Q: What are the two sequences?

A: The target, a DAGKc domain-containing protein from Bacillaceae: MSIFNKVLFIYNGSAGQTETDRALAAVLPVISTETKELKVVQTEEAGETKKICLKLGEEYDLVIILGGDGTVHEAVNGLAALDKRPVLAILPGGTCNDFSRMLNIPQNLKKAAETIMSGQQVPVDVGKVNDDHYFLNFWGIGLITHTSSNIDENQKRLMGKMSYFISALRTVKEAETFHYKMKTDQGEYEDEAVMIMVLNGKFIGSNQIPLPSINMDDGLFDVLVVKESSFGAFLDLFSLNSPDINLNDAETRLFHLQTKSLSIETEEVLDADTDGEIYLETPATLEILKHHIHMIKGY

The starting minibinder, 72 residues long: MSDGITAEELIELMKKVDDYYFNRFMYLLSLYRKYGYKSKKIRKILEKASEELVEEYEKLKEKFVEILKELE

Here is the predicted structure of the unmutated complex.
Amino acid sequence: MSIFNKVLFIYNGSAGQTETDRALAAVLPVISTETKELKVVQTEEAGETKKICLKLGEEYDLVIILGGDGTVHEAVNGLAALDKRPVLAILPGGTCNDFSRMLNIPQNLKKAAETIMSGQQVPVDVGKVNDDHYFLNFWGIGLITHTSSNIDENQKRLMGKMSYFISALRTVKEAETFHYKMKTDQGEYEDEAVMIMVLNGKFIGSNQIPLPSINMDDGLFDVLVVKESSFGAFLDLFSLNSPDINLNDAETRLFHLQTKSLSIETEEVLDADTDGEIYLETPATLEILKHHIHMIKGY
Amino acid sequence: MSDGITAEELIELMKKVDDYYFNRFMYLLSLYRKYGYKSKKIRKILEKASEELVEEYEKLKEKFVEILKELE
Repeated sequence: MSIFNKVLFIYNGSAGQTETDRALAAVLPVISTETKELKVVQTEEAGETKKICLKLGEEYDLVIILGGDGTVHEAVNGLAALDKRPVLAILPGGTCNDFSRMLNIPQNLKKAAETIMSGQQVPVDVGKVNDDHYFLNFWGIGLITHTSSNIDENQKRLMGKMSYFISALRTVKEAETFHYKMKTDQGEYEDEAVMIMVLNGKFIGSNQIPLPSINMDDGLFDVLVVKESSFGAFLDLFSLNSPDINLNDAETRLFHLQTKSLSIETEEVLDADTDGEIYLETPATLEILKHHIHMIKGY
Repeated sequence: MSDGITAEELIELMKKVDDYYFNRFMYLLSLYRKYGYKSKKIRKILEKASEELVEEYEKLKEKFVEILKELE
């Protein structure tokens, strides 16, 4: 007998038909036998998941999202706004599935469904931007380049682990310098940067940020500032777990702090990436909502 | 005119080259993490070695892309 009586299951109908059919076949038998009532809702367009969560979320004990990071982001934006919030669970249906990885959810769908129905409920912090937008993984600026790259099909066919890793390097090396002013509960900062990341989760596009302080339930953001677009800055980003690194040393190409809230202004308006989506711009005010939702964690 | 290698064989070869470079880079990164913050001089040496490895890989990939285009 599941500890959940009413379950809302949401999936995107626009994905590949064959892949969707296989996913549903893998997960629905596991879920439907563990709940008294199961409502299955298919979405067809962007924004629908948020609307469904706003409309229906308070009526359910558990909301299960089968989808990628964008669908999860929409669900959080619906559910986080509610007074009475259901438990949220993720079935990894996308490419990156960043927060499902943060939660240690198996990336095999049948095993993920089994884990969800028997798994541990845990409190999760939610980032709030301005008055009305929420994120689970990160908020960042400087992560997007203007470069329209015509990567031809031949280049894609030759890609592997090293080439994808180098794509992350190019993001840092191609980032443009911007001037920012940041107010936090730790102080005020004004400097130049190529990238600012406000982290609640440790995954950005399947890449794990090896910063040991990142935590999804301590009520703190980790703010990571990349000061220069250099190969050395890139290596420092992937060495944050070194026992001998000192991020407050003038020699490091990074700046790091933890804070419950911050505001960021930039000289020019910059697009802000939230959980891999571009919905917002600077200036922005961010606040962590400690333990705002409960989610299912894998073992 | 094509060589004696097929596009499929070239792609498989490049995947092996990619794996080789990835493993070498991850090893250098592990040394950078272990020793690079103990000595500024060692950090600069390992940083340069890592950067040269990336450049070497990228030059090889460019050649493979060119050959793949000729085969198709």

Q: Where do they meet?

A: Two binder helices lie against a largely helical target surface spanning N154–K173 and F231–R253. Here, residues numbered above 72 are always the target's. All structures and binding effects are computed predictions and may be mistaken.

Q: Binder Y32, in helix 1, touches target L235 and S239 and hydrogen-bonds to D236. K69, in helix 2, pairs with D152. Gain, loss or no change from Y32V+K69T?

A: A predicted gain, making this the parent. V32 only grazes S239, T69 hydrogen-bonds to N154, and F22 and F25 reach F165 and F234. That added aromatic packing may outweigh the lost polar contacts, though neither change can be credited alone.

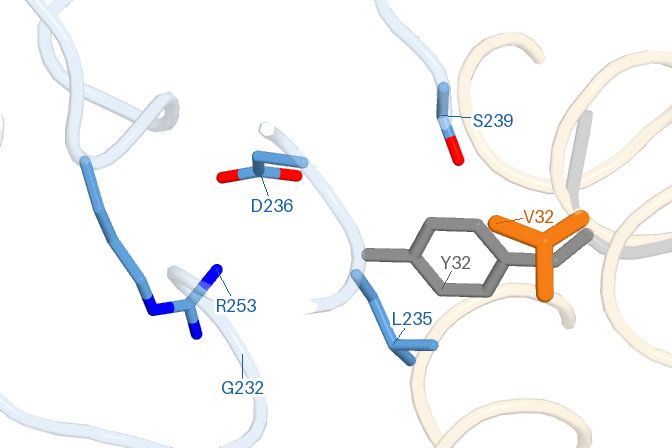
Y32V near target L235, D236 and S239, with the old side chain gray, the new one orange and target residues blue. Dashes in these pictures mark polar contacts in a single prediction; only those that persist from model to model count as bonds in the text.

Q: In helix 2, K40 forms a salt bridge with E251, and Y57 rests on M162, S163 and I166. How does K40I+Y57D affect the favourability of binding?

A: It falls sharply in the prediction, and no reliable pose emerges. Isoleucine cannot pair with E251, and aspartate brings charge to a mostly nonpolar patch; either could be responsible.

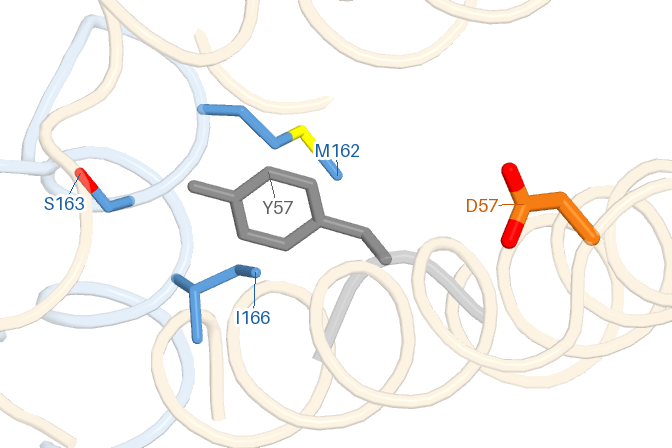
Y57D laid onto the parent's pose, beside target M162, S163 and I166.

Q: L10, in helix 1, brushes L158, while E47, in helix 2, lies against F231 and L235. Would L10W+E47L bind any differently from the parent?

A: Yes, more weakly, as modelled. W10 finds no steady contact, and L47 keeps the same neighbours. Elsewhere, F25 loses F234 and R33 loses N241, so the cost may be indirect.

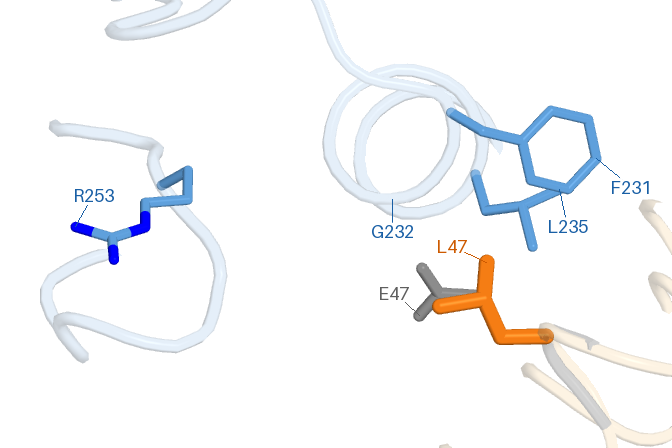
E47L beside target F231 and L235.

Q: Helix 1's D18 touches G160 and M162 and hydrogen-bonds to the backbone of K161, M162 and S163. True or false: L10M+D18N strengthens binding.

A: False; predicted binding is essentially unchanged, and the parent stays. M10 brushes L158 as leucine does. N18 still touches G160 but bonds to the L158 backbone instead, which may compensate.

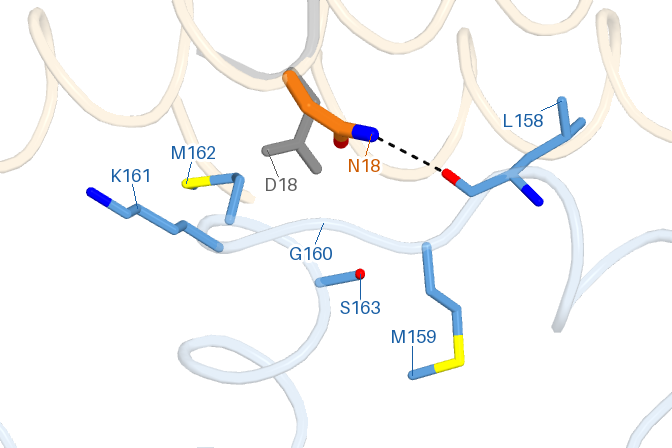
D18N beside the target stretch from L158 to S163.

Q: In helix 1, Y21 skims M162, and F22 sits against K161, M162 and F165. How does Y21V+F22W bind compared with the parent?

A: It is expected to bind more weakly. V21 meets M162 and W22 keeps the old partners, but F25 loses F234, and R43 loses G232 and L235. The bulkier ring may shift the binder.

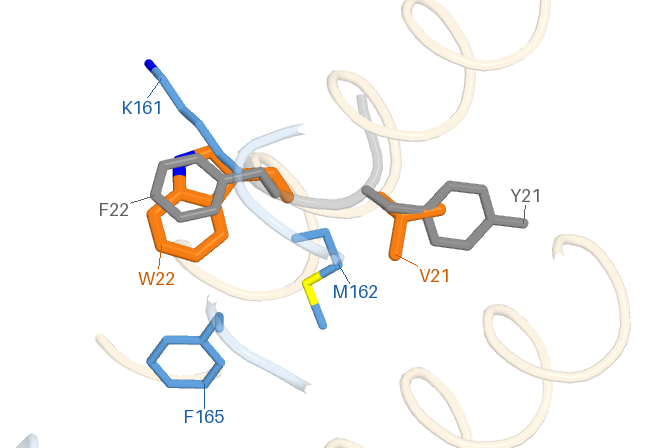
F22W and Y21V beside target K161, M162 and F165.

Q: In helix 2, E51 contacts F231, and V65 contacts Q155 and L158. Gain, loss or no change from E51F+V65H?

A: A large predicted loss. F51 hardly reaches K173 or F231. H65 hydrogen-bonds to D152 and touches N154 and Q155, but both it and I11 lose L158. Less nonpolar cover on that leucine is a plausible cost.

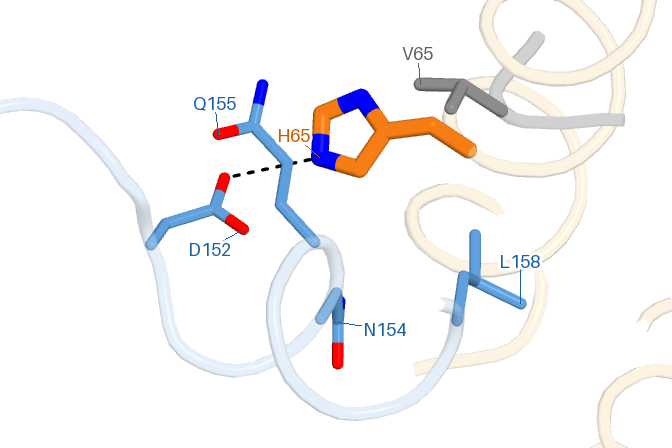
V65H among target D152, N154, Q155 and L158.

Q: Take F22, against K161, M162 and F165, and K40, paired with E251. What does F22N+K40E do to the favourability of binding?

A: It drops steeply in the model. N22 keeps K161 and M162 but loses F165, and E40 has no stable partner. Lost aromatic packing and repulsion from E251 could both contribute.

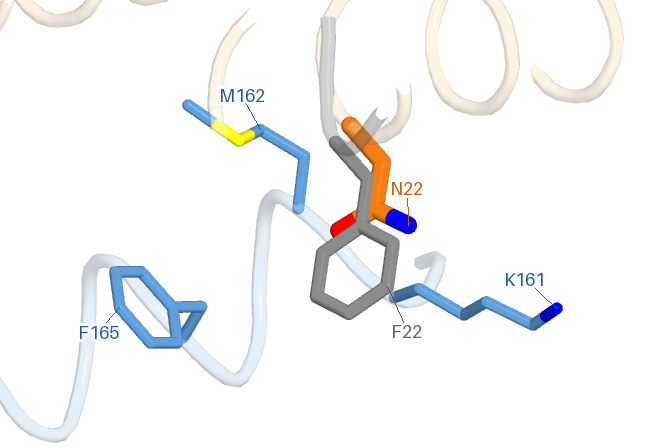
F22N beside target K161, M162 and F165.

Q: Helix 1's F25 nestles among M162, F165, F231 and F234, and E47 touches F231 and L235. Would F25V+E47P alter binding?

A: Yes, it is predicted to be far weaker. V25 reaches only M162 and F165, and P47 only L235. Valine probably underfills the hydrophobic patch, while proline may distort helix 2.

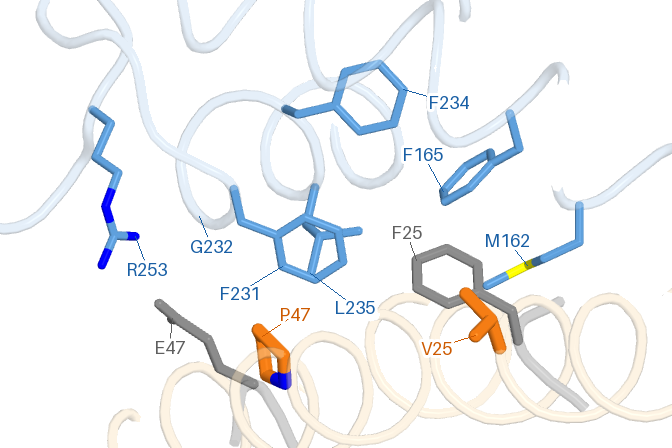
F25V and E47P near target M162, F165, F231, F234 and L235.

Q: Helix 2's V54 shares F231 with F25 and also touches I166 and L169. True or false: F25W+V54L strengthens binding.

A: True, predicted binding improves, and this becomes the parent. W25 contacts M162, F165, F234 and L235, while L54 contacts I166, F231 and F234. Together the larger side chains probably fill the patch better. Binder D19 also gains a salt bridge to K161.

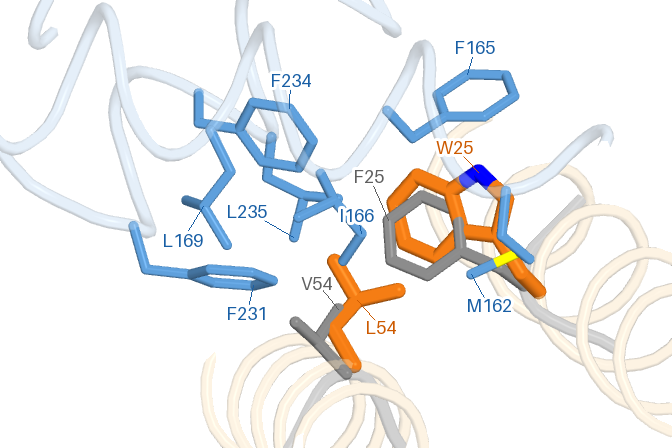
F25W and V54L among target M162, F165, I166, F231, F234 and L235.

Q: In helix 2, S50 touches F231, and L68 lies on N154, R157 and L158. Describe how S50L+L68F binds relative to the parent.

A: Much more weakly, by prediction. L50 adds L235, but F68 retains only L158, and the D19–K161 and F22–F165 contacts disappear. Extra bulk at either position may unseat the helices.

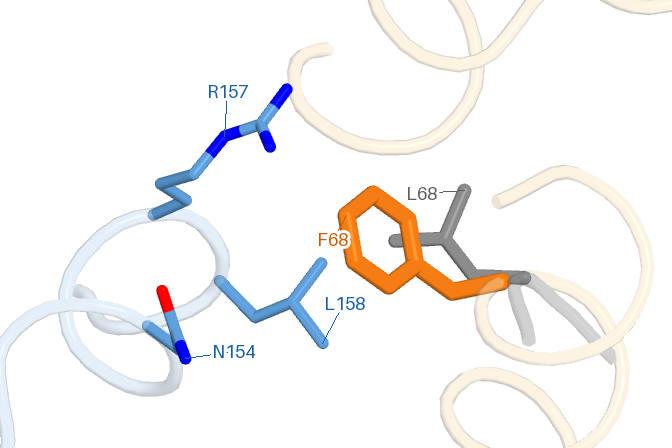
L68F beside target N154, R157 and L158.

Q: W25 covers M162, F165, F234 and L235, and T69 bonds to N154. Gain, loss or no change from W25F+T69K?

A: A large computed loss, although both are starting residues. F25 trades F234 and L235 for F231, K69 pairs with D152 again, and D19 loses K161. Perhaps L54 needs tryptophan beside it, or threonine matters at 69; this variant cannot separate them.

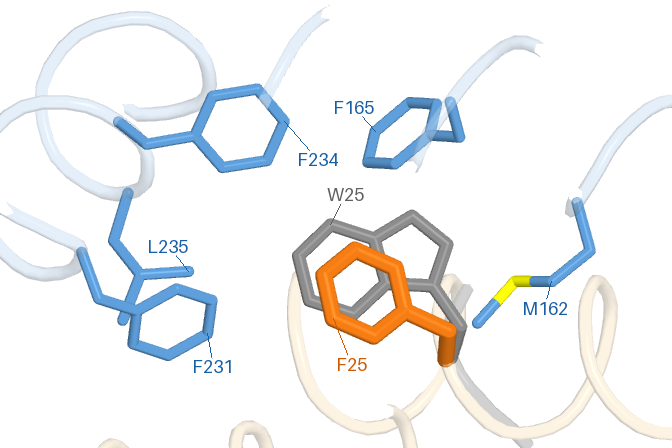
W25F among target M162, F165, F231, F234 and L235.

Q: F22 still contacts K161, M162 and F165, and the terminal E72 pairs with R157. How does F22Y+E72Y affect the favourability of binding?

A: It is about the same in the prediction, so the parent stays. Y22 keeps those neighbours, and Y72 rests against R157 and hydrogen-bonds to it, plausibly making up for the salt bridge.

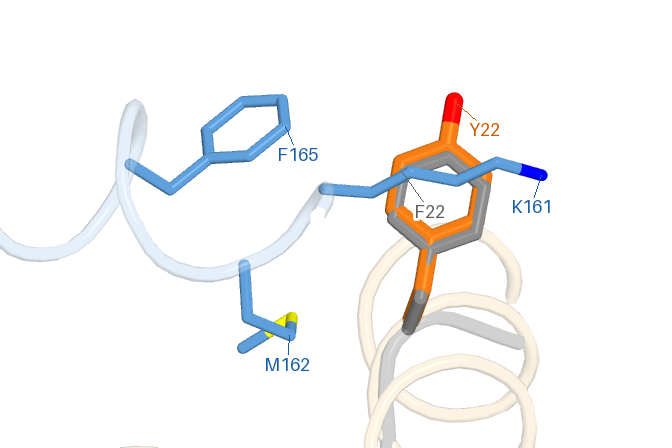
F22Y beside target K161, M162 and F165.

Q: Helix 1's Y37 hydrogen-bonds to D236 and lies along S239, S242, D244 and I245. Helix 2's K61 touches L158. Would Y37S+K61L bind any differently?

A: Yes, far more weakly, as modelled. S37 reaches only D244, bonding to its backbone, while L61 keeps L158 and adds Q155. Losing the ring against the target loop seems the likelier cause.

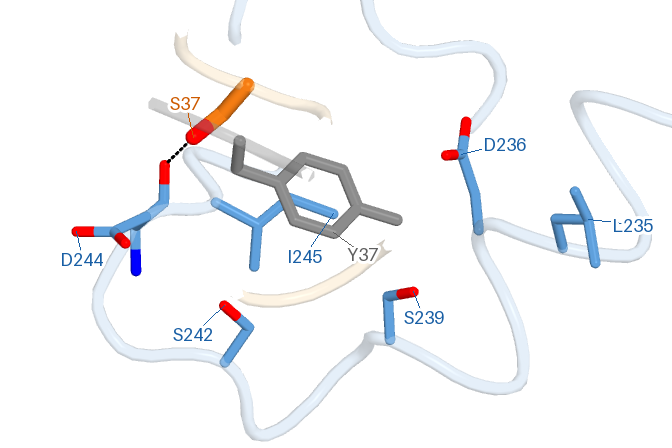
Y37S near target D236, S239, S242, D244 and I245.

Q: Helix 2's R43 pairs with D236, bonds to the G232 backbone and touches L235, close to the like-charged R253. True or false: F22Y+R43F strengthens binding.

A: False; expected binding barely moves. Y22 again keeps its neighbours, and F43 lies against G232, L235 and R253. Packing and relief from repulsion may offset the lost polar bonds.

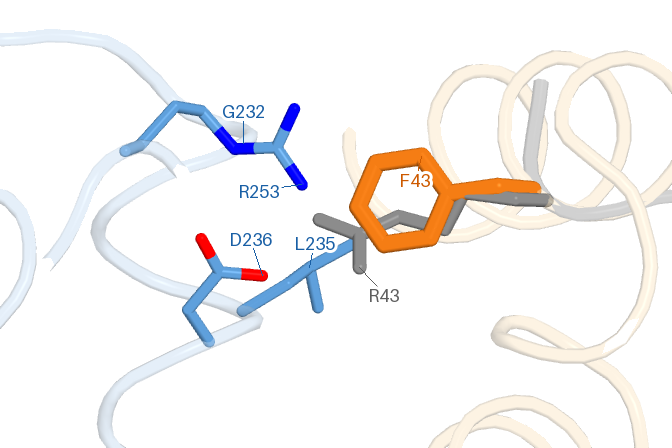
R43F among target G232, L235, D236 and R253.

Q: Which design comes out best overall?

A: The one carrying F25W+Y32V+V54L+K69T, predicted to bind better than the start, with a confidently modelled interface: MSDGITAEELIELMKKVDDYYFNRWMYLLSLVRKYGYKSKKIRKILEKASEELLEEYEKLKEKFVEILTELE

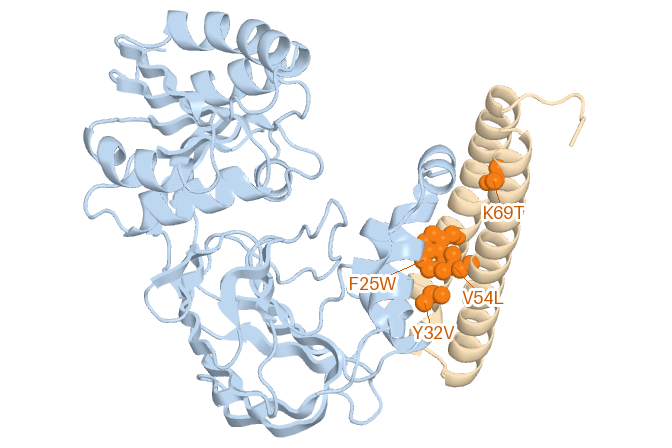
The final complex, target pale blue and binder pale orange, with side chains that differ from the start as orange spheres.

Q: What does this target want from a binder?

A: Changes come in pairs, so individual roles are inferred. The predictions favor large hydrophobic side chains, W25 with L54, over target M162, F165, I166, F231, F234 and L235, flanked by Y57 and phenylalanine or tyrosine at 22. They also favor Y37 against the target loop, a positive residue at 40 facing E251, V65 and L68 around L158, and V32 together with T69. Positions 18, 43 and 72 appear to tolerate alternatives that keep contact.

They argue against shrinking the rings at 22, 25 or 37, placing acids at 40 or 57, putting proline in helix 2, and adding bulk around 50, 51, 65 and 68.